# Redesigning a minibinder for a Stentor coeruleus protein-tyrosine-phosphatase

The starting design was a helical minibinder of 94 residues, which laid its third and fourth helices against a protein-tyrosine-phosphatase from Stentor coeruleus. All structures and outcomes here were computed, and none was measured in an experiment.

Target sequence: MANRFFENFSQVEKNLYIGDLLTSIDYNTLLKYNINFILVCGEELSCRYPQDFTYKHLPIKDTPSTPIDQYFDDAFKFISIGLKRGSVLVHCAQARSRSVSIILSYLMKSRQIKYSKALEILKKHHPQAEPNSGFHKQLLQYEREVVKSSSCMNSIF

Starting binder sequence: MSEEYRKLAEEVERLMDELLREAEKSKDKEEVEEIRKEFEEVKKLIRSVKGNIRVLRYAIALFKLVKKNLKRKGVDLELIREALQVVRDMLKKA

Modelled complex:
Amino acid sequence: MANRFFENFSQVEKNLYIGDLLTSIDYNTLLKYNINFILVCGEELSCRYPQDFTYKHLPIKDTPSTPIDQYFDDAFKFISIGLKRGSVLVHCAQARSRSVSIILSYLMKSRQIKYSKALEILKKHHPQAEPNSGFHKQLLQYEREVVKSSSCMNSIF
Amino acid sequence: MSEEYRKLAEEVERLMDELLREAEKSKDKEEVEEIRKEFEEVKKLIRSVKGNIRVLRYAIALFKLVKKNLKRKGVDLELIREALQVVRDMLKKA
């Protein structure tokens, strides 16, 4: 029986990927997709191949009380730099909550879209996306901080 | 009870036994004992029929890659514990 190596591995946009622990240790898959930058989203997770890839470690605990929003700007910078230079993998253990929340924060800021739209976009590629209840609340607050209103767009005229 | 579930559960446990034997090669006997306890917890969850076939197939794929990593780079207790934690969490959520 052939197991699916890519069960929780998805392409979110050009050169941007989300994955789980299996993805992060599958060296051949990392090379196949030209992954150069790896954002590790979990306190229990490690940087597996530090001689071969550029890592950033966000020691995020997957609980509603965890202040994941403290990592959003660092994640934005790392992903943005990584996408200019190659392909980026953002992963946690199961690719359901922590890495999902980081990707959503990136999409909201980079595309200037609301949380609900970012989640809709991500679920088309990665239907298992399900931030925990605390991360959900923090993403809604982040929307208010970084997404400019449409009235701001209109005032450009 | 599903014959497919039972066969997959047996394969997961065989892989877990192989990983534990690799862990037992480590000189850090205190950590190996903690890992042994973690293996028993996961086996208990598998035997209670709390997981689904999808979780067992994922565990097989993950543990095979862990085993491959250990053969390349030697004993890595941290990787074994990470993999056990992922499978444990998936089984508890089912």

The binder's Leu62, Leu65, Leu79 and Val86 covered a hydrophobic patch formed by the target's Leu21, Leu22 and Ile25. At its rim, binder Tyr58 hydrogen-bonded to target Asp20, while binder Asp76 and Glu82 formed salt bridges with target Arg48.

Each variant was compared with the parent sequence, meaning the best design up to that point. All changes were to the binder.

## Val86→Ile

Val86, in helix 4, rested against target Leu21. The predicted effect of isoleucine was strongly negative. The complex could not be placed reliably, so no contacts explained why one added carbon mattered so much.

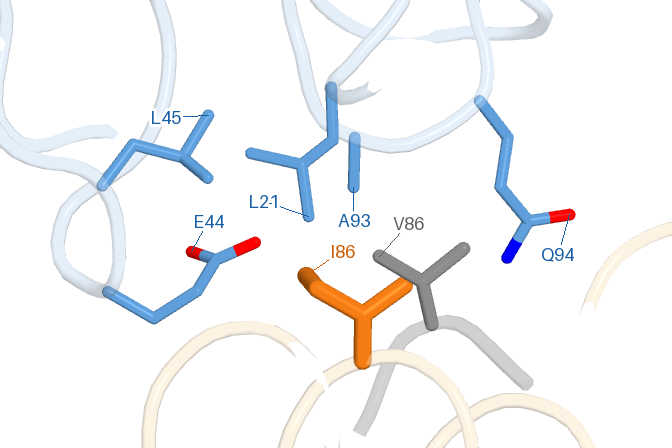
Val86→Ile near target Leu21, Ala93 and Gln94, with the old side chain gray, the new one orange and target residues blue. In every panel, a dashed line is a polar contact in that particular model; the text follows the consensus of the predictions, so the two can differ.

## Glu78→Tyr

Glu78, also in helix 4, only grazed target Ser46. Tyrosine had a strongly negative predicted effect. The binder docked differently, with the ring brushing target Arg4 and Asn28. A large aromatic group may have suited the original polar rim poorly.

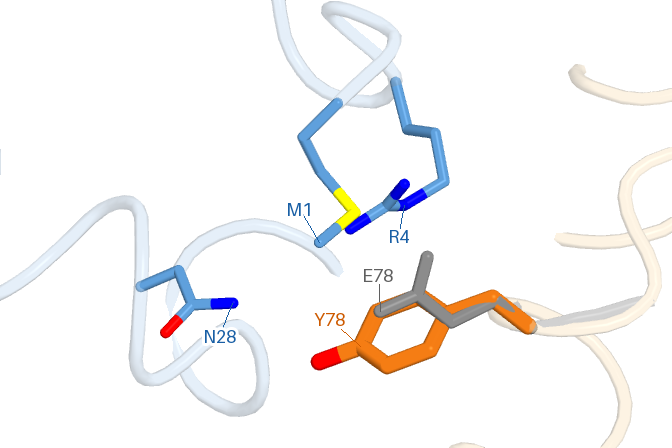
Glu78→Tyr near target Arg4 and Asn28, with the old binder laid onto the new pose.

## Leu79→Glu/Glu82→His

In helix 4, Leu79 touched target Ile25 and Arg48. Glu82 lay against target Leu45, hydrogen-bonded to Ser46 and paired with Arg48.

Together, the changes were predicted to be strongly negative. Glu79 formed its own salt bridge with Arg48 but no longer covered Ile25. His82 touched Leu45 and bonded to the target's Glu44 backbone, giving up Ser46 and Arg48. The relocated salt bridge apparently could not make up for these losses.

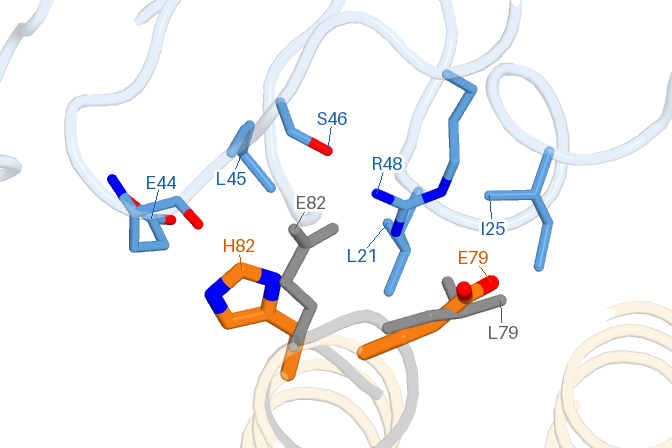
Leu79→Glu/Glu82→His beside target Ile25, Glu44, Leu45, Ser46 and Arg48.

## Glu78→Gln

This change replaced the glutamate that skimmed target Ser46 with its neutral amide counterpart. The predicted effect was positive, and Gln78 was carried forward.

The new side chain hydrogen-bonded to the backbone of target Glu44. An amide can donate a hydrogen bond where a charged carboxylate cannot, and removing a negative charge near Glu44 may also have helped.

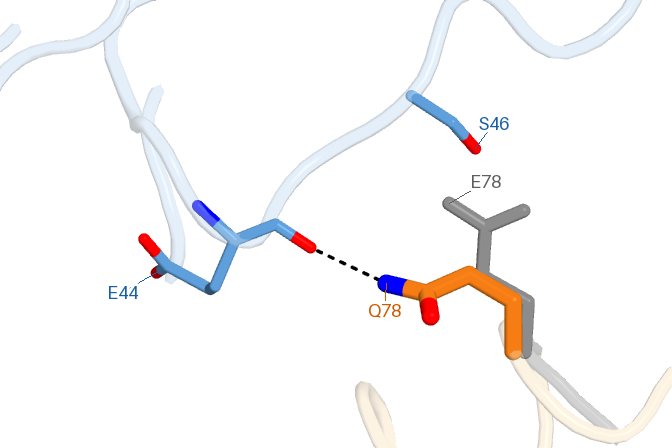
Glu78→Gln beside target Glu44 and Ser46.

## Leu62→Phe

Leu62, in helix 3, sat against target Leu21 and Leu22. With phenylalanine, the predicted effect was strongly negative. The ring kept both contacts and reached Ile25, but binder Val86 lost touch with Leu21. The extra bulk probably disturbed the neighboring packing.

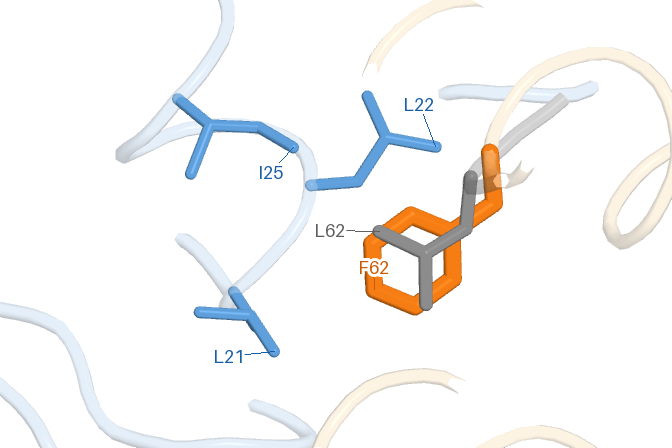
Leu62→Phe against target Leu21, Leu22 and Ile25.

## Tyr58→His/Leu65→His/Glu82→Arg

In helix 3, Tyr58 bonded to target Asp20 and touched Leu22, while Leu65 covered target Leu22, Ile25 and Asp26. In this parent's model, Glu82 leaned on target Glu44.

The combination produced a strongly negative predicted effect and a new binding orientation. His58 met target Arg48, His65 bonded to Asp20 and Gln94, and Arg82 paired with Asp26. Making the core more polar while reversing a charge plausibly undermined the original fit, though no single change could be blamed.

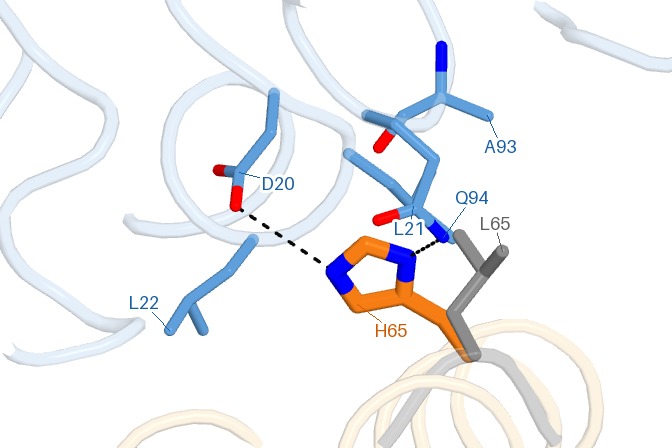
Leu65→His near target Asp20, Leu21 and Gln94, with the old binder laid onto the new pose.

## Tyr58→Trp/Leu62→Phe

Both residues touched target Leu22, with Tyr58 also bonding to Asp20 and Leu62 meeting Leu21. Enlarging the pair was strongly negative in the prediction.

Trp58 preserved the Asp20 bond, and Phe62 again reached Ile25. Elsewhere, binder Lys93 gained a salt bridge to target Asp62, while binder Arg54 lost one to target Glu7. Since Phe62 had already fared badly alone, this variant said little about tryptophan.

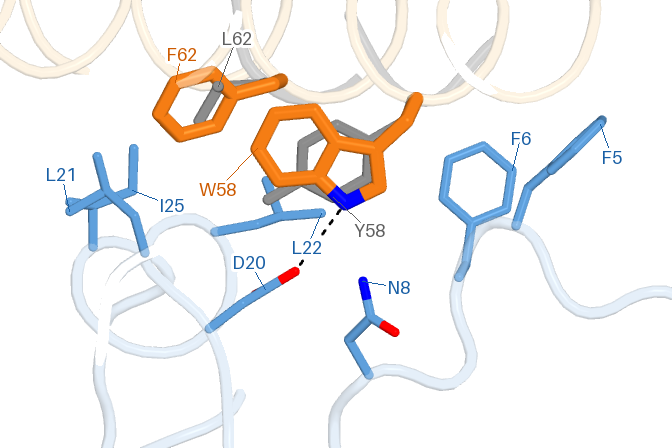
Tyr58→Trp/Leu62→Phe near target Asp20, Leu21, Leu22 and Ile25.

## Leu62→Tyr/Ala83→Val/Asp89→Glu

Leu62 lay on target Leu21 and Leu22. In helix 4, Ala83 just reached target Leu21, and Asp89 brushed target Gln94.

The predicted effect proved strongly negative, and no dependable binding arrangement emerged. Crowding around Leu21 would fit the earlier results with an aromatic residue at position 62, but the three changes could not be separated.

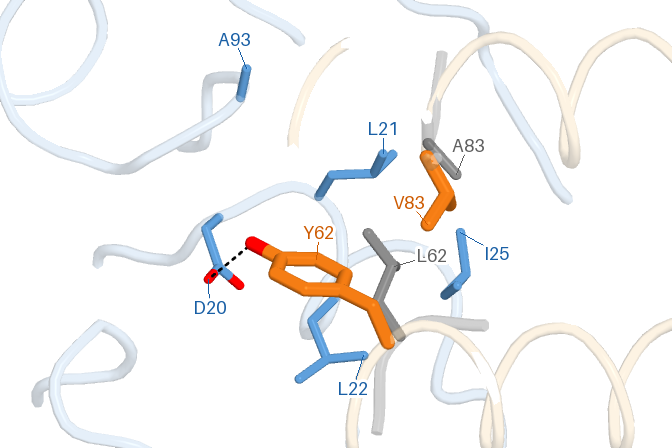
Leu62→Tyr/Ala83→Val near target Leu21, Leu22 and Ile25.

## Lys44→Arg/Lys93→Arg

Lys44, in helix 2, had no consistent contact with the target. Lys93, in helix 4, sat near target Arg96, another positive charge.

This pair had a positive predicted effect, and both arginines entered the parent sequence. Arg44 still made no regular contact, whereas Arg93 now lay against Arg96. Flat guanidinium groups can stack despite their shared charge, which might explain the gain, although neither change was tested alone.

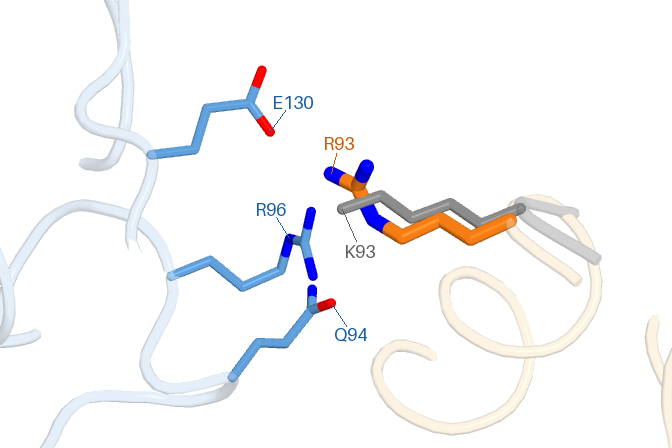
Lys93→Arg near target Gln94 and Arg96, with the old binder laid onto the new pose.

## Ile60→Val/Asn69→Ile/Gln85→Gly

Ile60 in helix 3 and Gln85 in helix 4 made no lasting target contacts. Asn69, in helix 3, had initially hydrogen-bonded to the target but by now only skimmed its Ile25, Arg48 and Tyr49.

The predicted effect was positive, so all three changes were kept. Ile69 settled against Ile25, while Val60 and Gly85 stayed clear of the target. Binder Leu79 regained Ile25, Glu82 reached Leu21, and Tyr58 bonded to the Leu22 backbone, though some contacts with target Glu44 and Gln94 disappeared. Fuller coverage of the hydrophobic patch was a plausible cause, but the credit belonged to the set.

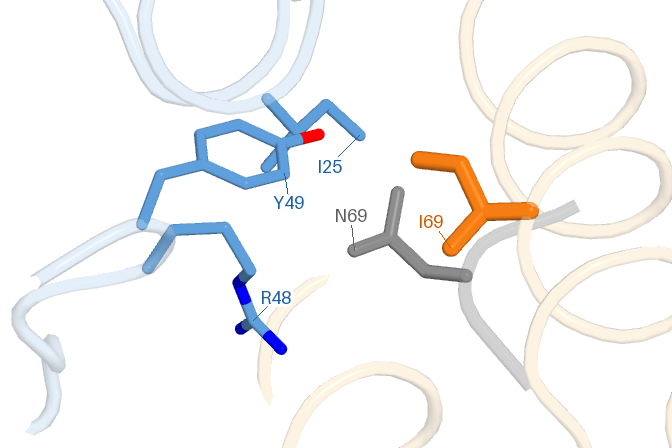
Asn69→Ile beside target Ile25, Arg48 and Tyr49.

## Arg54→Gln/Gln78→Arg

Arg54, in helix 3, no longer engaged the target consistently, while Gln78 bonded to the target's Glu44 backbone. Changing both gave a strongly negative predicted effect, with no trustworthy placement of the binder. Arginine may have been too long to reproduce the glutamine's bond, but a role for position 54 remained possible.

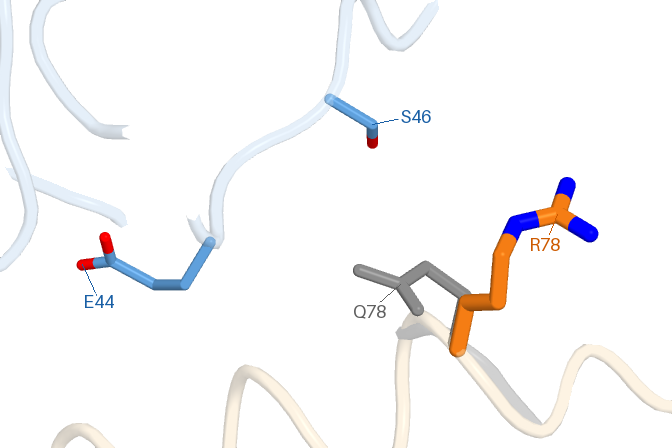
Gln78→Arg near target Glu44 and Ser46, with the variant laid onto the earlier design's pose.

## Ala61→Met/Lys73→Trp/Val86→His

In helix 3, Ala61 touched target Phe6, and Lys73 had no persistent partner. Val86 contacted target Leu21 and Ala93.

Here the predicted effect was negative. Trp73 met target Tyr49, and His86 kept the valine's contacts while adding Gln94 and a bond to the Ala93 backbone. However, Met61 left Phe6 and only grazed Leu22, and binder Met90 lost Gln94. The larger side chains may have displaced more useful packing than they supplied.

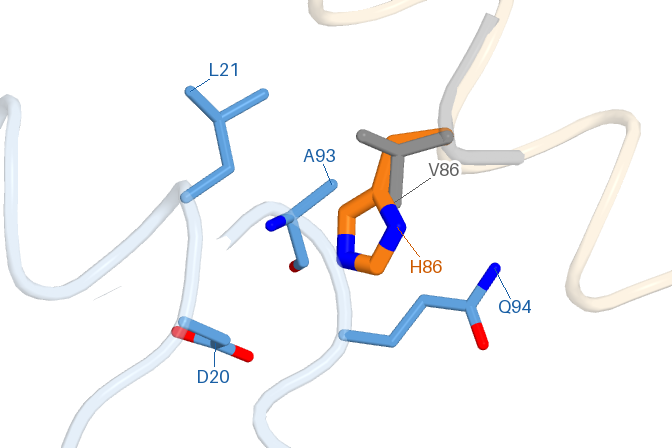
Val86→His beside target Leu21, Ala93 and Gln94.

## Leu65→Gly

Leu65 spanned target Leu22, Ile25 and Asp26. Removing its side chain was predicted to have a strongly negative effect.

Gly65 kept only a faint contact with Ile25. The loss spread, as binder Leu79 left Ile25, Glu82 left Leu21, and Ala61 slid from target Phe6 to Phe5. Glycine probably left a gap in the hydrophobic core and may also have loosened the helix.

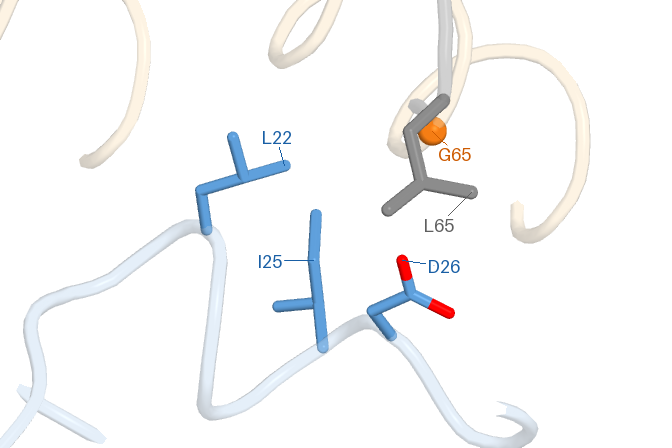
Leu65→Gly opposite target Leu22, Ile25 and Asp26.

## Tyr58→Lys/Arg93→Ala

Tyr58 lay against target Asp20 and Leu22 and hydrogen-bonded to both, while Arg93 rested on target Arg96. The outcome was a negative predicted effect.

Lys58 only brushed target Asn8 and formed no salt bridge with Asp20. The binder's new Ala93 lost contact with the target. Relieving the repulsion near Arg96 apparently did not offset the lost packing and hydrogen bonds.

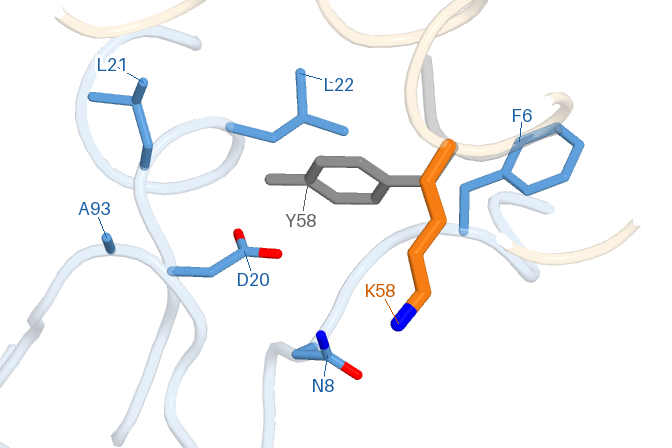
Tyr58→Lys near target Asn8, Asp20 and Leu22.

## Glu82→Lys

Glu82 touched target Leu21 and Leu45, bonded to both the backbone and side chain of Ser46, and paired with Arg48. For this charge reversal, the predicted effect was strongly negative.

The binder shifted to another orientation, in which Lys82 paired with target Asp26 and touched Phe5 and Ile25. Lysine could not accept the same hydrogen bonds and would be expected to repel Arg48. The earlier Arg82 variant had also moved to reach Asp26.

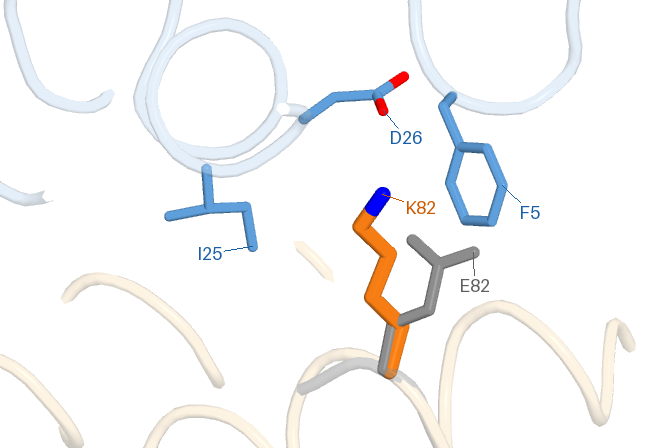
Glu82→Lys near target Phe5, Ile25 and Asp26, with the old binder laid onto the new pose.

## What this target wants from a binder

The best design carried Lys44→Arg/Ile60→Val/Asn69→Ile/Glu78→Gln/Gln85→Gly/Lys93→Arg. It was predicted to be far better than the start, and its interface was modelled with confidence.

Final binder sequence: MSEEYRKLAEEVERLMDELLREAEKSKDKEEVEEIRKEFEEVKRLIRSVKGNIRVLRYAVALFKLVKKILKRKGVDLQLIREALGVVRDMLKRA

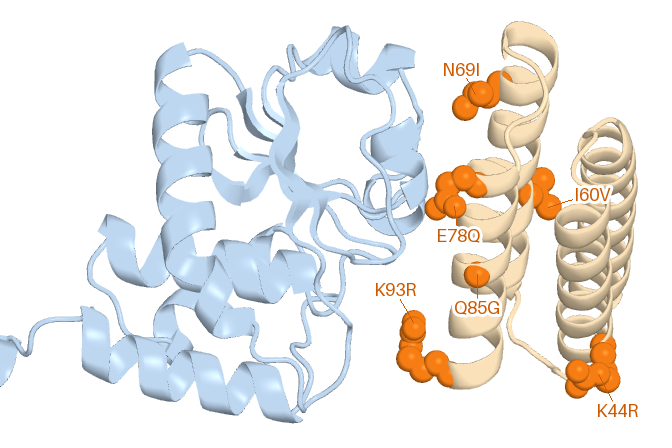
The final complex, with the target pale blue, the binder pale orange and side chains that differ from the start shown as orange spheres.

The predictions favored aliphatic side chains over the target's Leu21, Leu22 and Ile25: leucine at binder positions 62, 65 and 79, isoleucine at 69 and valine at 86. A small Ala61 sat beside target Phe6.

At the rim, they favored binder Tyr58 against target Asp20 and Leu22, a neutral Gln78 donating to the Glu44 backbone, and an acidic Glu82 joining Ser46 and Arg48. Binder Asp76 and Met90 held target Arg48 and Gln94 but were never varied. Support for binder Arg93 beside target Arg96, as for Ile69, came only from combined changes.

The predictions argued against aromatic rings at binder positions 62 and 78, isoleucine at 86, glycine at 65 and a positive charge at 82. Added contacts often came with a worse outcome, so a new one was best judged by whether the surrounding packing survived.